Mutations in a minibinder against a Xanthomonas PAS domain S-box protein

Target sequence: MRLSHLLGRVFSFWGRGLQHKVAAVDRVMAVIEFDLDGRILDANSNFLALMGYRLDEVVGQHHRMFVTAADRDSESYRHFWEGLRRGDFNAGRFCRLDRRGHEVWINASY

Starting binder sequence: MEIKDDDYLLIAIQLNGDDQHQFAIILEKGESPEDSIKSFVKRLKRIKDYISEEVIEAIIIVFQYMLKKYYPNDDEAFEYLMKLLEEL

The predicted pose of the binder on its target:
């Protein structure tokens, strides 16, 4: 699909059509929404299934719930959030933990 | 005085392929989303050649959703995003 055609599809239904397109994204992507303090605002069903949580277990909690004990108190984790708040680009592999403590490795570009 | 507004962060995790790929979408709350739109397009430009067009479309749709959710009456924001994306 050419980029110009893709852009036409994305913007053709800005109001009502956008809601239908968001529903399509929810079917194929795991999505989680935070504020810049790291508090969880929302998550879709794919994210919840990936991490093994219910929505009511994560909303209002902090992103640190997905981070290993060693990392959550580290200077590296503090710099991660500080960088996001400044809009800094960061990329790498990160280890996160699901509800059962199993490792979920993420390649990320921020 | 304005009470400190939290900027919003969305983390999208791609589900296809062997590795998951996370892309952070940041939308600053304020008078105008112009700088957030510039940052979004710049970051998307860095990765667009390494991800599928379907993933690119999904990322753009999520960002449009955030703009509509947090700047519901700013039709100029939509037009500005479209302009920058055409230069991509």
């Amino acid at each position: 699909m050419r980029l110009s055609h893709l852009l036409g599809r994305v913007f053709s239904f800005w109001g009502r059509g956008l809601q239908h397109k968001v529903a399509a994204v929810d079917r194929v992507m795991a999505v989680i929404e935070f504020d810049l303090d790291g508090r969880i605002l929302d998550a879709n069903s794919n994210f919840l299934a990936l991490m093994g949580y219910r929505l009511d277990e994560v909303v209002g909690q902090h992103h640190r719930m997905f981070v290993t004990a060693a990392d959550r108190d580290s200077e590296s984790y503090r710099h991660f959030w500080e960088g996001l708040r400044r809009g800094d680009f960061n990329a790498g592999r990160f280890c996160r933990l699901d509800r059962r403590g199993h490792e979920v490795w993420i390649n990320a570009s921020y | 005085m304005e009470i400190k507004d939290d900027d919003y962060l969305l983390i999208a995790i791609q589900l296809n392929g062997d590795d998951q790929h996370q892309f952070a979408i940041i939308l600053e709350k304020g008078e105008s989303p112009e700088d957030s739109i510039k940052s979004f397009v710049k970051r998307l430009k860095r990765i667009k050649d390494y991800i599928s067009e379907e993933v690119i479309e999904a990322i753009i749709i999520v960002f449009q959703y955030m703009l509509k959710k947090y700047y519901p009456n700013d039709d100029e924001a939509f037009e500005y995003l479209m302009k920058l994306l055409e230069e991509l």

Nothing here was measured: all structures and effects on binding are a model's predictions.

1. I11E and L81M are made in the starting binder, which is the reference until a variant improves on it. I11, in the first strand, pairs its backbone with target I32 and rests against target F34; L81, in the third helix, has no lasting contact. Relative to the reference, the pair makes a poorer predicted binder. No reliable placement emerges, plausibly because a charge is costly beside these hydrophobic residues, though L81M may contribute.

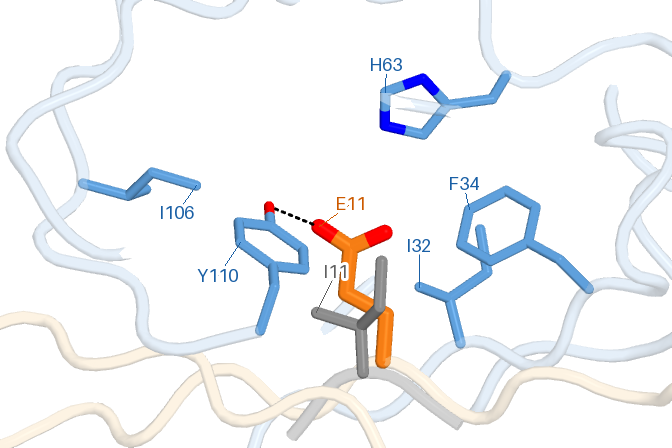
I11E near target I32, F34 and H63, with the old side chain gray, the new one orange and target residues blue. In every panel, a dashed line is a polar contact in that particular model; the text counts only contacts that most of the models share.

2. D19E lengthens a loop residue that hydrogen-bonds to target N107, and E54K reverses a second-helix charge that has no lasting contact. The variant is predicted to bind tighter and becomes the reference. Neither new residue holds onto the target, so their contacts do not explain the gain. Elsewhere, binder K48 and D49 reach the backbone of target M1, while binder D7 loses its backbone bond to target L36.

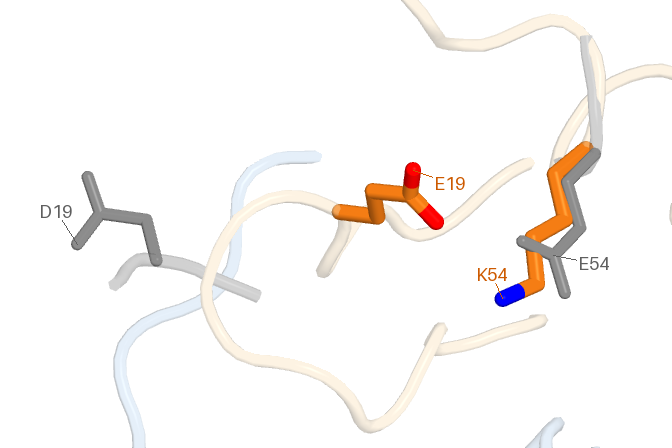
D19E and E54K, with the old binder laid onto the new pose and no target residue close enough to draw.

3. F23Y alters a second-strand residue that grazes target S109. K48L replaces a first-helix lysine that bonds to the backbone of target M1 and touches target L3. Predicted affinity is far lower than the reference's, and the binder cannot be placed with confidence. Leucine cannot make the lysine's hydrogen bond, but the added tyrosine hydroxyl could also be responsible.

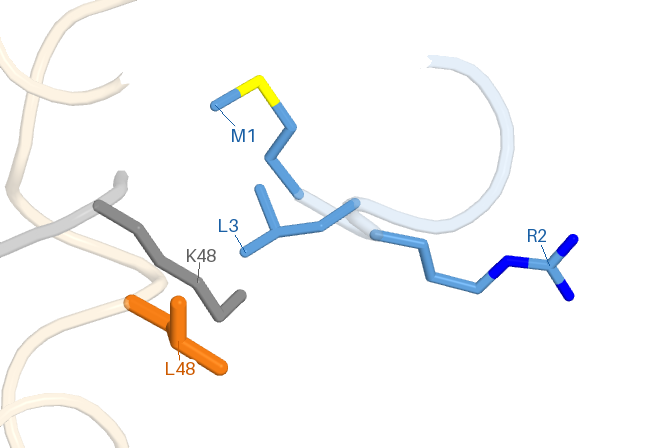
K48L beside target M1, R2 and L3, with the variant laid onto the earlier design's pose.

4. Q20Y puts an aromatic ring in the loop before the second strand, where glutamine only brushes target W105 and N107. The variant's predicted grip on the target loosens. Its position is too uncertain for contacts to explain why.

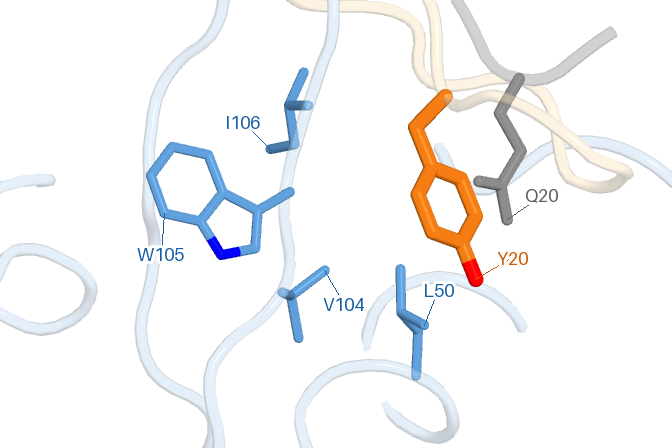
Q20Y near target L50, V104, W105 and I106.

5. Q20Y is now paired with Q64M, in the second helix, where glutamine lies against target W14 and L18. For predicted binding, the pair is beneficial and becomes the reference. The binder repositions: Y20 meets target L50 and I106 and pairs its backbone with target N107, while M64 covers target L18 and V22. Binder E57 gains a salt bridge to target K21, and binder Y65 a hydrogen bond to target D26. Only Q64M separates this variant from the previous one, so methionine probably suits the hydrophobic helix face and lets the tyrosine settle.

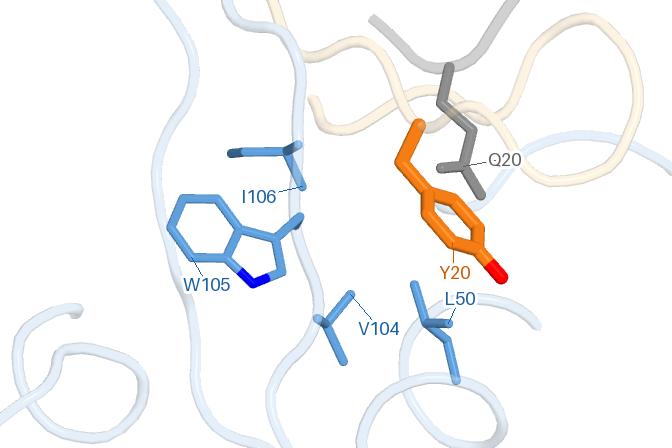
Q20Y, here accompanied by Q64M, near target L50, V104, W105 and I106.

6. Y8L shrinks a first-strand residue resting on target L36, and H21Q changes a second-strand residue touching target N107. Together they are predicted to strengthen binding, and both carry forward. L8 only skims target F34, L36 and L41, while Q21 hydrogen-bonds to target S109 and the backbone of N107. Flexible glutamine may suit this polar edge, but its share cannot be separated from the leucine's.

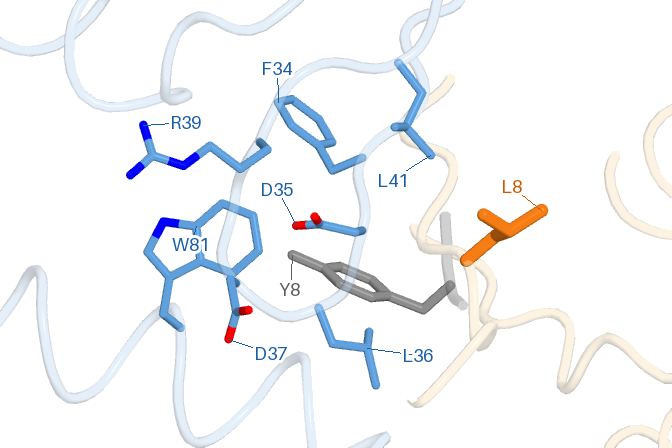
Y8L near target F34, L36, L41 and W81.

7. I26Q makes a second-strand residue polar where it lightly touches target L84, R85 and G87. Relative to the reference, this gives a poorer predicted binder. Q26 merely grazes target L36, and new contacts from binder Q22 and A24 to target Y110 do not compensate. Isoleucine may better support the strand or shield target L84.

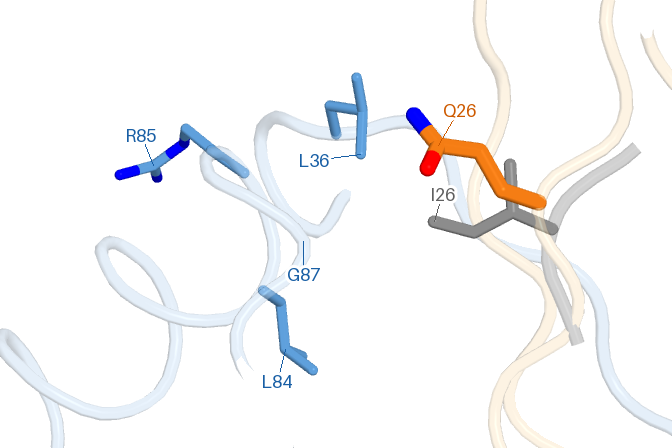
I26Q near target L36, L84, R85 and G87.

8. A24K enlarges a second-strand residue just within reach of target L84, and I51M changes a loop residue lying against target F89. The variant is predicted to bind more weakly than the reference. K24 touches target L84 and Y110 and bonds to the backbone of target D88, while M51 meets target S109 instead of F89. Losing the F89 contact or placing a charge near hydrophobic residues could outweigh the new bond.

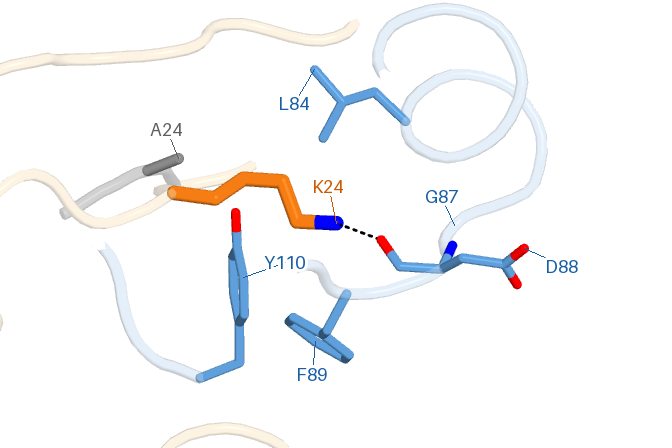
A24K near target L84, D88, F89 and Y110.

9. Q14D introduces an acid in the first strand, at the fringe of target V28 and M29. Predicted affinity is higher, and this variant becomes the reference. D14 makes the same faint contacts, which leaves the gain unexplained locally. Elsewhere, binder I26 reaches target F89, and binder Q21 loses its bond to target S109.

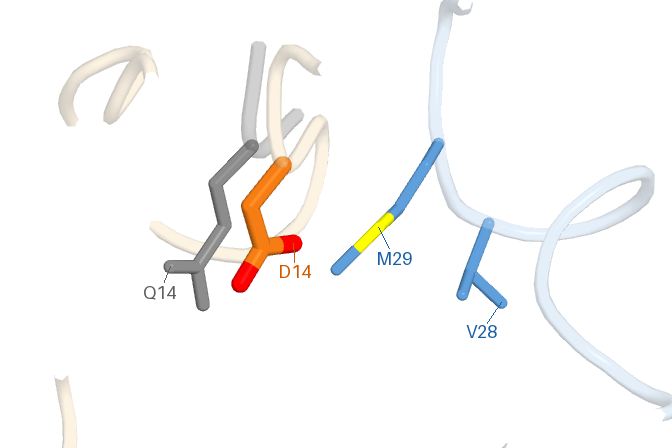
Q14D beside target V28 and M29.

10. Q22G removes a second-strand side chain lying over target I106 and A108, at a position whose backbone pairs with target N107 and S109. The predicted grip neither tightens nor loosens, and the reference stays. G22 keeps the backbone pairing, while binder I13 picks up target I106. The main chain seems to matter more here than the side chain.

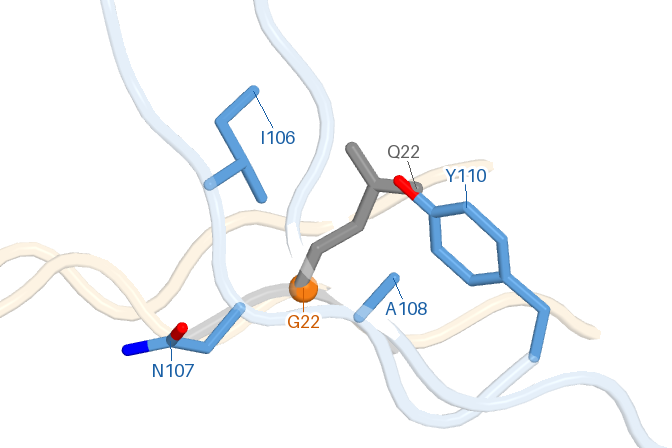
Q22G near target I106, N107, A108 and Y110.

11. L9D changes a first-strand leucine that pairs its backbone with target F34 and nestles among target F34, W81, L84 and F89. L85F alters a third-helix residue with no lasting contact. For predicted binding, the pair is strongly detrimental, and no dependable complex emerges. Burying aspartate in that largely aromatic pocket is the likely cause, although L85F is not tested alone.

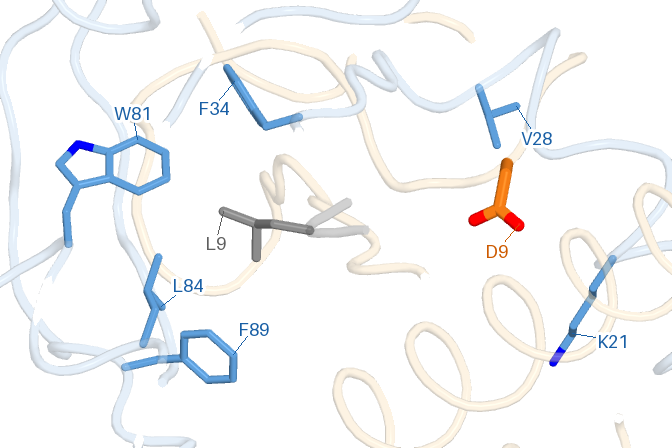
L9D near target F34, W81, L84 and F89, with the variant laid onto the earlier design's pose.

12. E2R reverses a charge near the binder's N-terminus, which has no lasting contact, and R43V shortens a first-helix residue resting on target F89. The pair is predicted to weaken binding greatly. Neither new residue engages the target, and the contacts of binder I26 with target F89 and binder I47 with target Y110 disappear. Valine probably lacks the reach to cover F89, though the charge reversal may also matter.

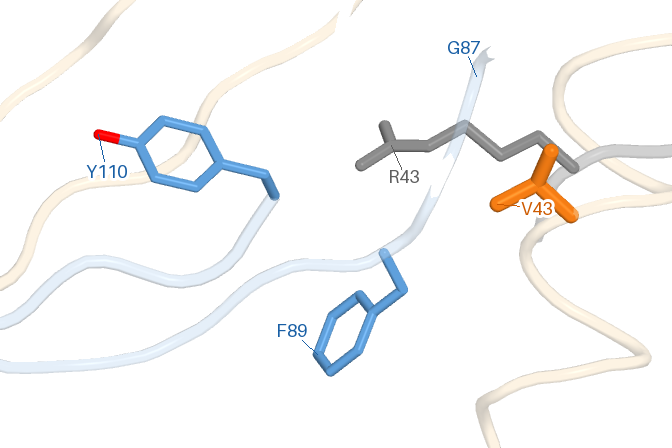
R43V near target G87, F89 and Y110.

13. I11L reshapes the residue that pairs with target I32 and touches both I32 and F34, while A24Q extends one now against target F89. Relative to the reference, the pair makes a better predicted binder, and both carry forward. L11 retains the backbone pairing and the F34 contact; Q24 bonds to the backbone of target D88. Lysine made that bond too in a weaker variant, so any benefit may depend on a neutral donor, or come from L11.

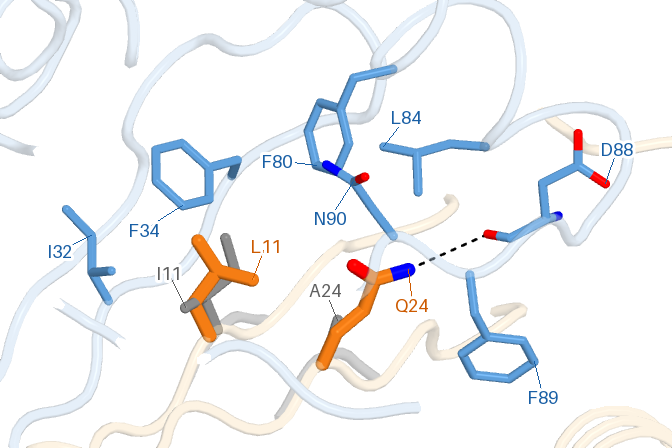
I11L and A24Q near target I32, F34, D88 and F89.

14. D6I makes a loop residue with no lasting contact hydrophobic, and I61V trims a second-helix residue set against target L18, K21 and V22. The variant is predicted to bind far more weakly than the reference, with no trustworthy placement. Valine may underfill the space between the helices, but losing the loop's aspartate could matter as well.

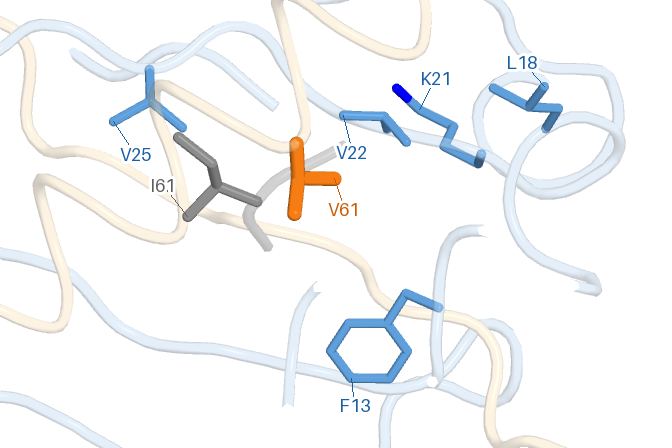
I61V near target L18, K21, V22 and V25.

15. L11V shortens the strand residue on target F34. Y65Q removes a second-helix ring that covers target V25, D26 and V31 and hydrogen-bonds to D26. Predicted affinity is far lower than the reference's. The binder moves, and its Q22 loses backbone pairing with target S109. V11 retains the pairing with target I32 and the F34 contact, whereas Q65 reaches only target V22, making the lost tyrosine the likelier cause.

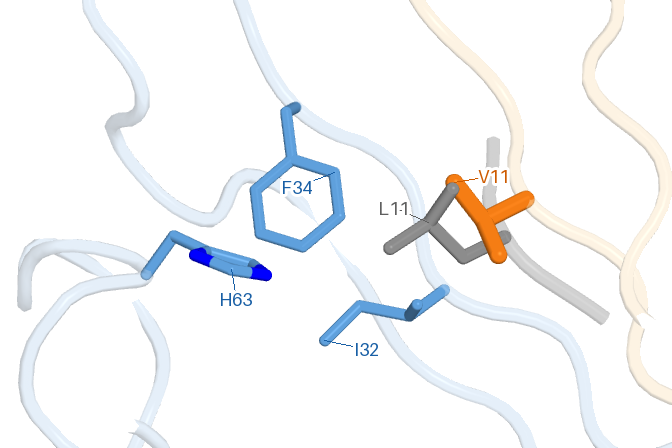
L11V near target I32, F34 and H63.

16. D7V changes a loop residue touching target L36, and D14P puts proline in the first strand near target V28 and M29. The variant's predicted grip loosens. P14 remains peripheral, but V7 now meets target E33, and binder L8 takes over L9's pairing with target F34. The strand appears to slip register, pulling L9 away from target W81; either mutation could prompt this.

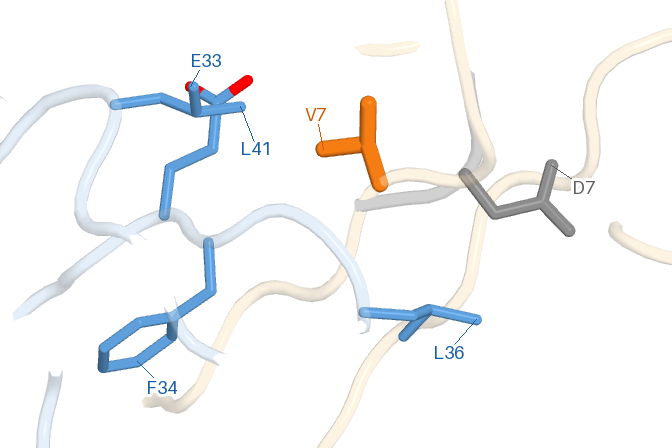
D7V near target E33, F34, L36 and L41.

17. Q22M replaces the glutamine that covers target I106 and A108 and pairs with target N107 and S109. E28D shortens a loop residue with no lasting contact. For predicted binding, the pair is strongly detrimental. M22 keeps the side-chain contacts but loses the bonds to S109. Glycine kept the S109 pairing without penalty, so frayed pairing is a plausible cause, though E28D may be involved.

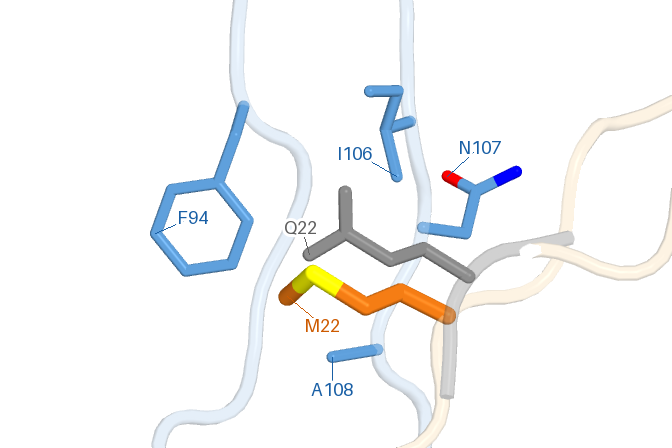
Q22M near target F94, I106, N107 and A108.

18. Q24L removes the amide that bonds to the backbone of target D88, and M82E charges a third-helix residue lying on target W14 and L18. The pair is predicted to weaken binding greatly. L24 touches target F89 instead, and E82 disengages. Both a hydrogen bond and hydrophobic cover are lost, and either could account for the drop.

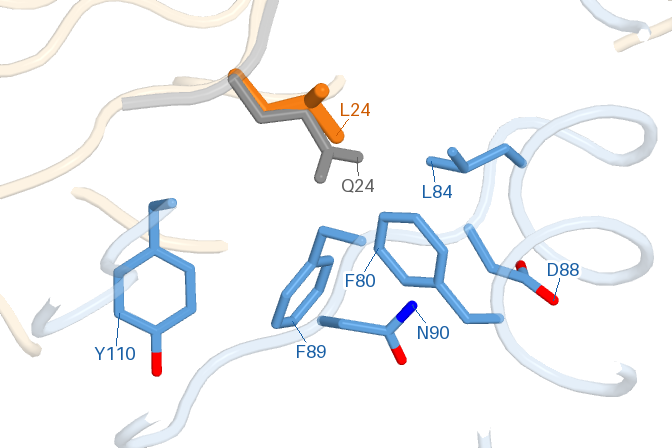
Q24L near target L84, D88, F89 and Y110.

The best design is variant 13, which carries Y8L, I11L, Q14D, D19E, Q20Y, H21Q, A24Q, E54K and Q64M. It is predicted to bind far better than the starting binder, with a confidently modelled interface.

Final binder sequence: MEIKDDDLLLLAIDLNGDEYQQFQIILEKGESPEDSIKSFVKRLKRIKDYISEKVIEAIIIVFMYMLKKYYPNDDEAFEYLMKLLEEL

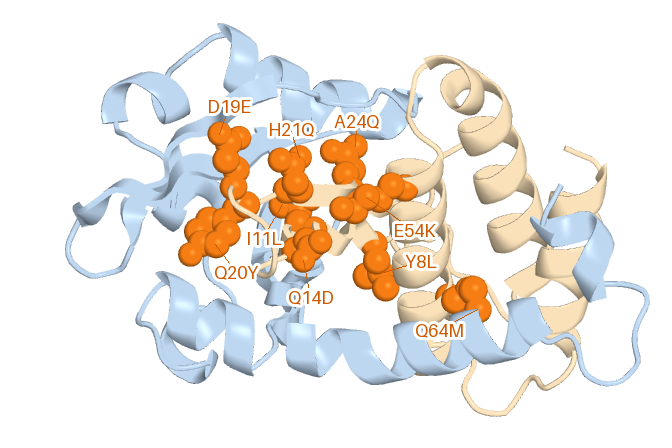
The final complex, with the target pale blue, the binder pale orange and side chains that differ from the start as orange spheres.

The predictions favor a binder that pairs strands with the target in two places: binder positions 9 to 15 along target F34, I32, A30 and V28, and positions 20 and 22 along target N107 and S109. They favor leucine at 9 and 11 against target F34, and isoleucine at 26 near target L84. Near target D88 and F89, the preferred combination is glutamine at 24 and a long side chain such as arginine at 43.

Against the target helix running from W14 to D26, the predictions favor hydrophobic I61, M64 and M82 on the binder, with Y65 bonding to target D26 and E57 to target K21. Binder K69 and Y70 supply polar partners for target E33. Tyrosine at 20 fits target L50 and I106, but is favored only alongside M64.

The changes to avoid are acids at binder positions 9, 11 and 82, smaller side chains at 43, 61 and 65, and anything that disturbs strand pairing. Most of these cautions come from paired mutations, so they are inferences about the individual positions.